# Tuning a minibinder against a DUF4142 domain-containing protein

A methionine sat in the middle of this site, on a helix that also presented a tyrosine, a proline and flanking arginines. The target was a DUF4142 domain-containing protein from the Rhizobium/Agrobacterium group, and a 93-residue minibinder faced it with a β-sheet. All structures and outcomes were computed rather than measured, so every binding effect is a prediction.

Target: MIRSISLAAATALGLCSTAMAQQTAPIQQLPTPEASAETMALGPAEFVKQAAATNEFEILSAELALKRSQNEQVREFARTMLDDYKRAQGQLTEAAEADSIALVLDLSMEQKQTLTALEQAEESQFDAAYMSSQMKASDQAIRLLGAYADHGPAGSLKTYAIANYPLVRMHKVRAQSQTNP

Starting binder: QYEKGQPVTLSGTVRKDGKEGYAFLEDDDGNILAELFLENGKASNPSEVNDPDIEKLVKKPEVTFEEMLKVLRKFAKKNGLKLAKKEFISVRD

Each round made substitutions in the baseline, the best binder up to that point.

## The sheet over target Y165 and P166

In round 1, the sequence containing F24->Q was predicted to bind far more loosely. On binder strand 2, F24 had rested against target Y165, P166 and R169. Glutamine gave no reliable pose, perhaps because its amide was costly to bury against those rings.

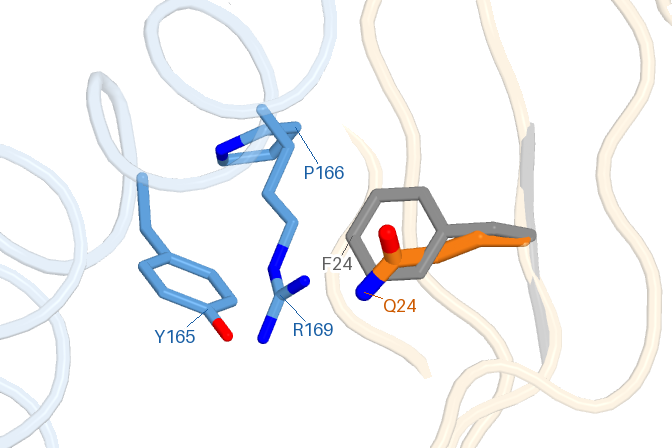
F24->Q laid onto the earlier pose, with the old side chain gray, the new one orange and target Y165, P166 and R169 blue. The close-ups each come from a single predicted structure, whose polar contacts are dashed; only those that persist from model to model count as bonds in the text.

Taken on its own, F24->A in round 2 appeared to favor predicted binding, and it became the baseline. Alanine made no stable contact, and binder E26 lost its salt bridge to target R169. However, the pose shifted, bringing binder E20 against target M170 and binder Y22 against target P166. A small nonpolar residue may have let the sheet settle differently.

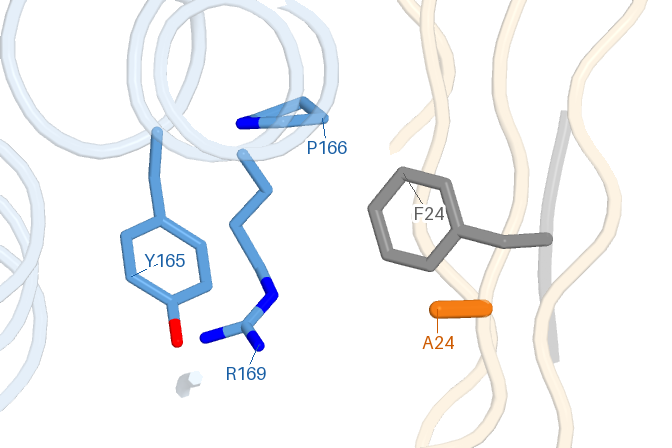
F24->A beside target Y165, P166 and R169.

Round 3 combined T13->S, D28->E and E35->F, and the computed call was worse. Binder T13 had packed against target P166 and L167, whereas serine, a methyl shorter, only grazed P166. Binder F35 reached target R169, M170 and V173 in a different pose, and loop position 28 stayed out of contact. The added aromatic packing came with a net loss, though no single substitution could be blamed.

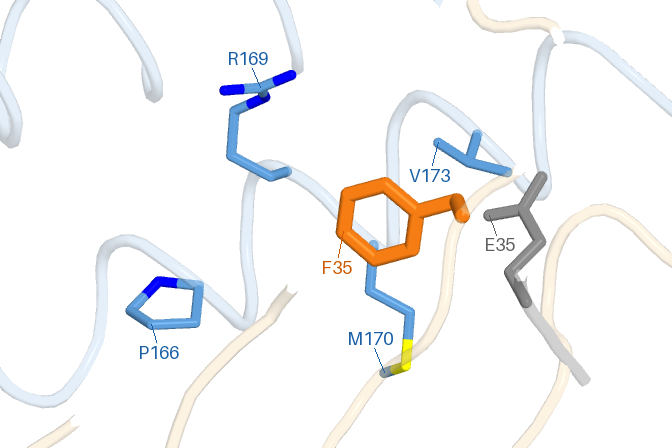
E35->F with target P166, R169, M170 and V173.

Round 4, E26->M with S90->T, gave a binder expected to be far looser than the baseline. Methionine still lay against target Y165 but lost glutamate's hydrogen bond to it. Threonine lost serine's hydrogen bond to the backbone of target A163, and binder Y22 slipped off target P166. Either missing bond could have mattered.

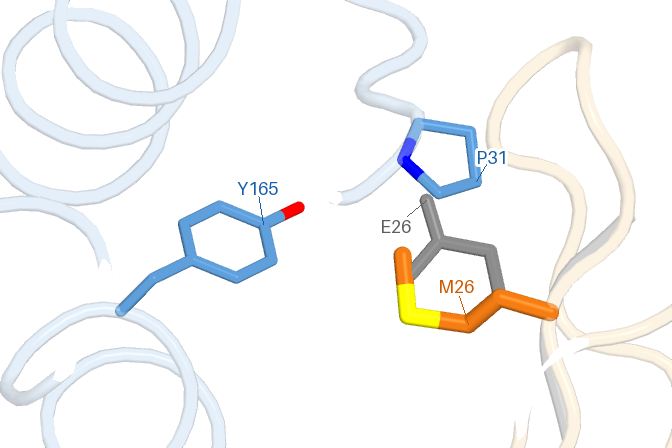
E26->M near target P31 and Y165, with the old binder laid onto the new pose.

## Around target M170 and out to A163

Carrying F37->N in round 5, the binder was predicted to bind much like the baseline, which stayed in place. On binder strand 3, F37 had covered target M170, V173 and R174. Asparagine kept the V173 contact and hydrogen-bonded to R174, which also gained contacts with binder E39 and the backbone of binder L38. These gains plausibly offset the reduced packing on target M170.

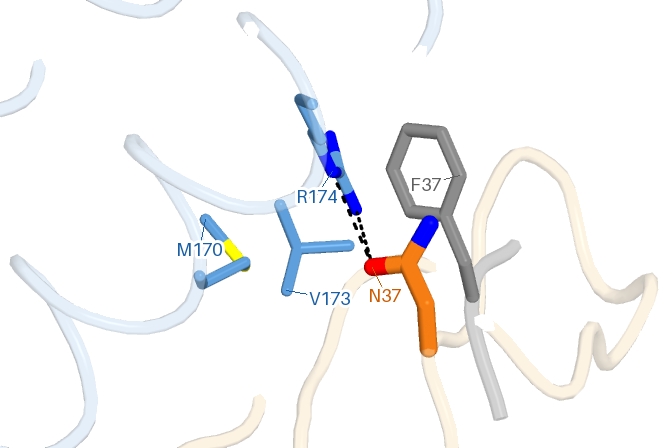
F37->N beside target M170, V173 and R174.

In round 6, the sequence containing Y22->F and D28->Y was modelled as binding far more loosely. Binder Y22 had sat on target P166, R169 and M170, while binder D28 had no lasting partner. With no trustworthy pose, the contacts could not say whether the missing hydroxyl or the new loop aromatic was responsible.

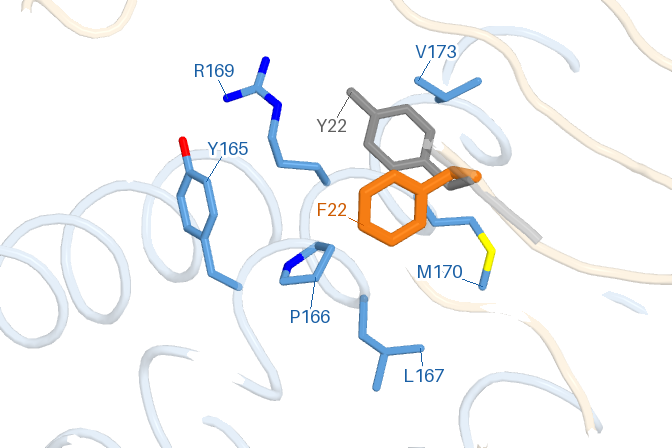
Y22->F laid onto the earlier pose, near target P166, R169, M170 and V173.

By itself, S90->Y in round 7 appeared to disfavor predicted binding. The tyrosine, on binder strand 5, leaned on target A163 and hydrogen-bonded to target Q91, but serine's bond to the A163 backbone was gone and the pose moved. Threonine had lost that bond too, suggesting that serine's small size suited the close approach.

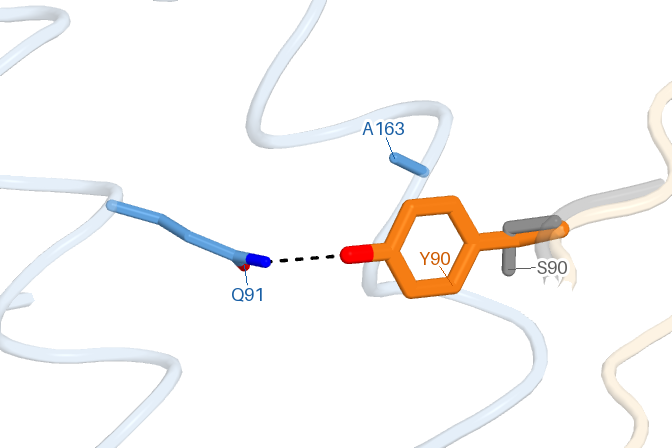
S90->Y with target Q91 and A163.

## The charged flanks and binder loops

For round 8, with R15->S, D28->K and R92->Y, the computed call was far worse. Both binder arginines had formed salt bridges with target D84, despite lying near the like-charged target R87. In a different pose, binder Y92 met target L167 and M170, while binder S15 and K28 held no stable contacts. Losing the bridges may have contributed, but the substitutions could not be separated.

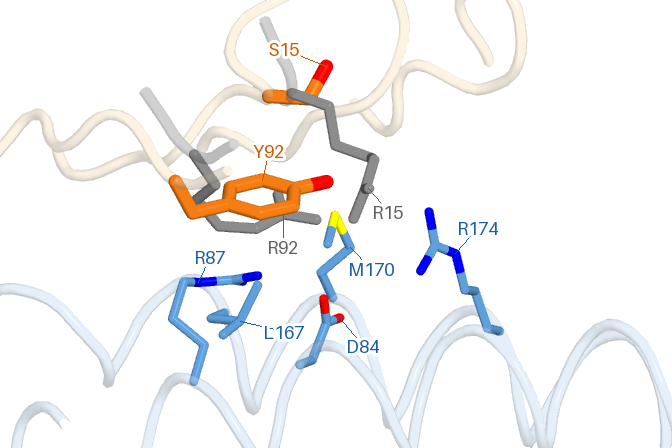
R92->Y and R15->S with target D84, R87, L167 and M170.

Round 9, F37->W with F88->W, left the binder far looser than the baseline in the prediction. Binder F37 had covered the patch around target M170, and binder F88 had touched target I162. No dependable pose emerged, possibly because one or both indoles were too bulky.

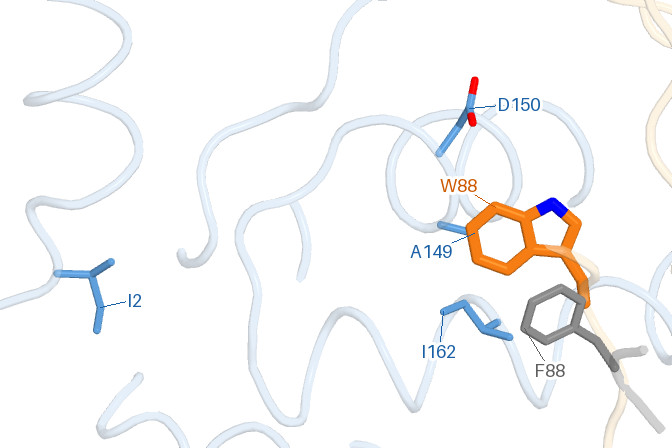
F88->W near target A149, D150 and I162.

Carrying E20->D and G30->K in round 10, the binder was expected to bind far worse. The shorter aspartate kept the salt bridge to target R174 but no longer reached target M170, and binder E39 lost its own bridge to R174. In a binder loop, K30 touched target G146 and paired with target D150, so a new salt bridge did not guarantee a net gain.

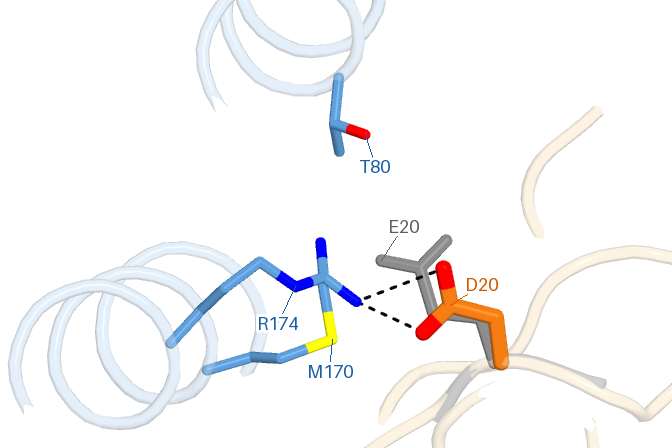
E20->D with target T80, M170 and R174.

In round 11, the sequence containing E35->H and F37->I was predicted to bind far more loosely. Binder position 35 only brushed target V173 with either residue. Isoleucine retained target M170 and R174 but lost V173, and binder E20 came off M170. These modest contact changes did not readily explain so large a drop.

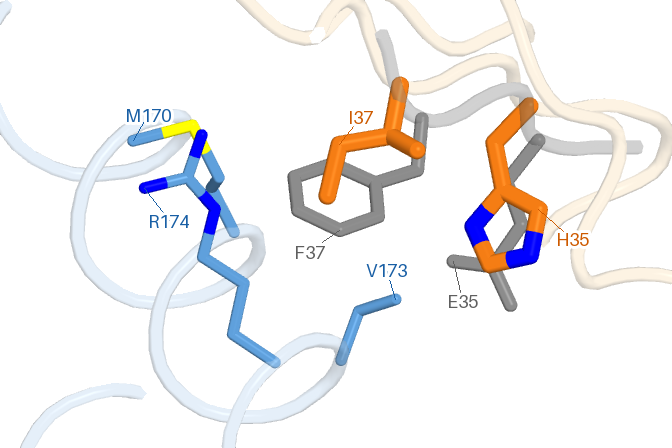
F37->I and E35->H beside target M170, V173 and R174.

Taken alone, D27->Q in round 12 appeared to disfavor modelled binding. Neither side chain in this binder loop held a contact with the target. The pose shifted, but the contacts offered no explanation.

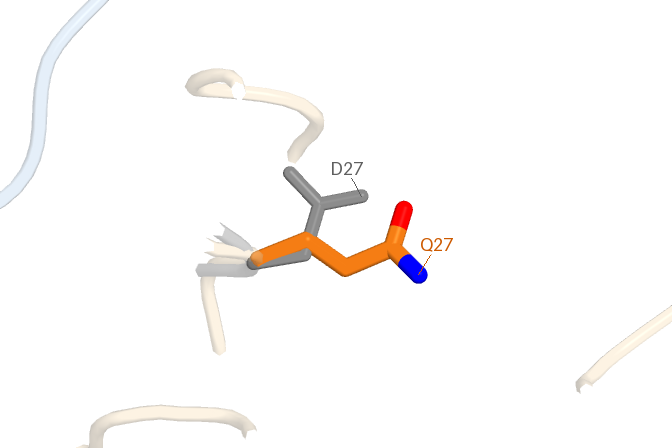
D27->Q, with the old binder laid onto the new pose and no target residue close enough to draw.

## Binder strands 3 and 5 and their neighbors

Round 13 paired F37->L with R92->Y, and the computed call was better, making this the baseline. Leucine kept contact with target M170 and R174, while tyrosine lay against target R87, L167 and M170. Binder E20 left M170. Both salt bridges to target D84 disappeared, but so did the close approaches of binder R15 and R92 to target R87.

Trading a mix of attraction and repulsion for aromatic packing may have helped, although neither substitution was tested alone. Round 8 had also included Y92 and lost both bridges, so the accompanying changes seemed to matter.

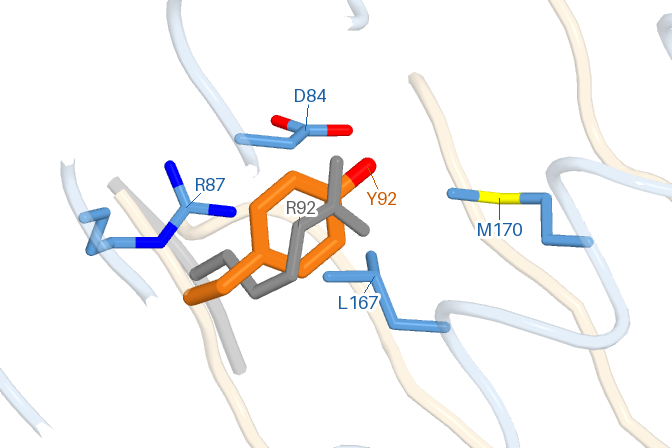
R92->Y among target D84, R87, L167 and M170.

Round 14, with S11->H, A24->F and F88->R, gave a binder expected to be tighter, and all three were carried forward. Binder H11 settled against target Y165, and the restored F24 again covered target Y165, P166 and R169. Binder Y22 moved from target P166 to V173.

Binder R88 kept the packing on target I162 while adding a salt bridge to target D150 and a hydrogen bond to the backbone of target A149. Arginine's aliphatic stem and charged tip suit such a mixed surface. Still, the credit belonged to the set, especially as alanine had beaten phenylalanine at position 24 in round 2.

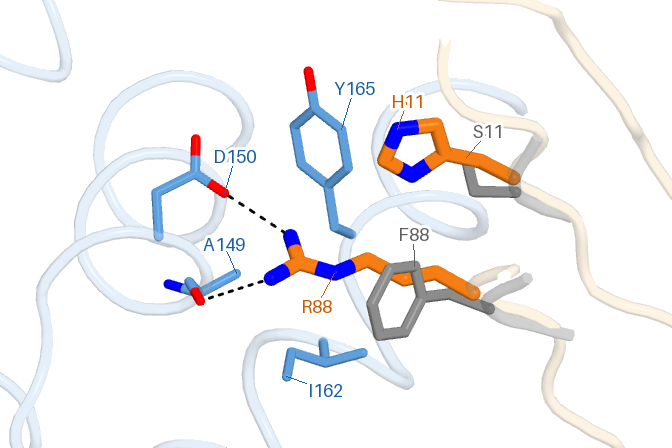
F88->R and S11->H with target A149, D150, I162 and Y165.

## The edge at target R174

Carrying E20->Q, L37->I and R88->E in round 15, the binder was predicted to bind worse. Isoleucine touched target M170, V173 and R174, where leucine had by then touched only M170. However, binder Q20 reduced a salt bridge with target R174 to a hydrogen bond, and binder E88 lost the links to target A149 and D150 while keeping I162. The lost charge pairing probably outweighed the extra packing.

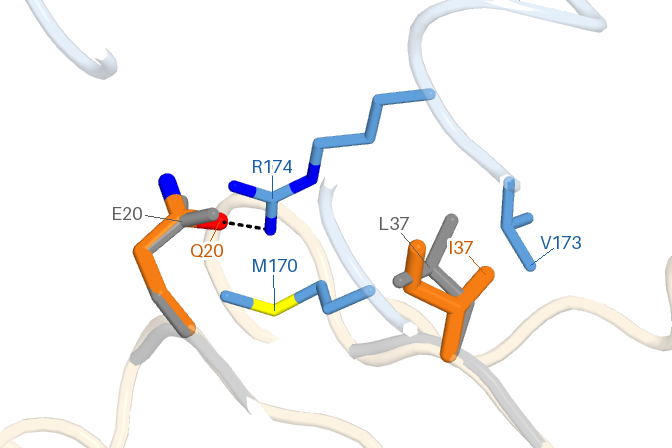
L37->I and E20->Q beside target M170, V173 and R174.

In round 16, the sequence containing E39->S bound with about unchanged predicted tightness, so the baseline stood. Serine gave up the salt bridge to target R174, but binder L37 gained packing on that arginine and the backbone of binder L38 hydrogen-bonded to it, apparently compensating.

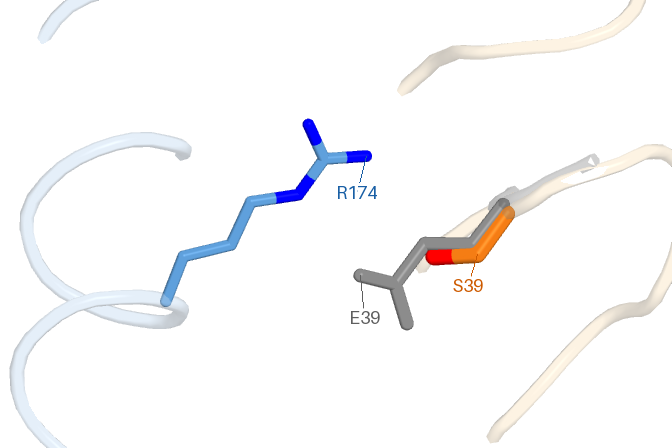
E39->S beside target R174.

## The whole interface

The best design came from round 14 and was predicted to bind far better than the start. Its net substitutions were S11->H, F37->L, F88->R and R92->Y.

Final binder: QYEKGQPVTLHGTVRKDGKEGYAFLEDDDGNILAELLLENGKASNPSEVNDPDIEKLVKKPEVTFEEMLKVLRKFAKKNGLKLAKKERISVYD

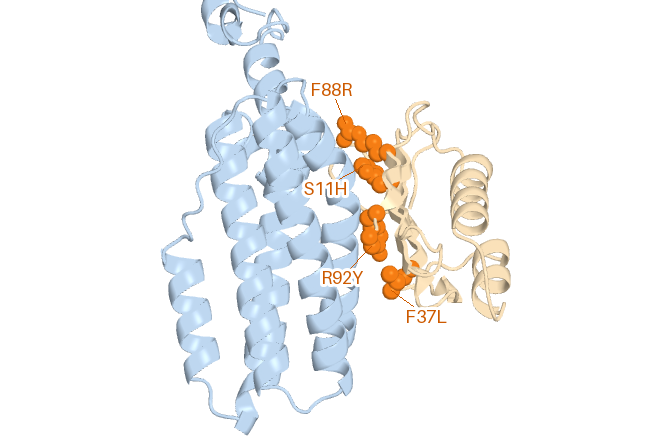
The final complex, with the target pale blue, the binder pale orange and side chains that differ from the start as orange spheres.

The predictions favored a sheet that covered the target helix from Y165 to V173, using binder T13, the rings of H11, Y22 and F24, and a medium-sized L37. Binder position 24 also accepted alanine, and position 37 accepted asparagine. At the edges, the favored design set binder Y92 against target R87 and L167, binder R88 against target D150, and binder E20 against target R174. It kept hydrogen bonds from binder E26 to target Y165 and from the small binder S90 to the backbone of target A163. The charge of binder E39 was dispensable.

In the binder, the predictions argued against glutamine at 24 or 27 and tyrosine at 90. With less certainty, since these came in combinations, they also disfavored tryptophans at 37 and 88, phenylalanine at 22, an acid at 88, and shortening or neutralizing E20.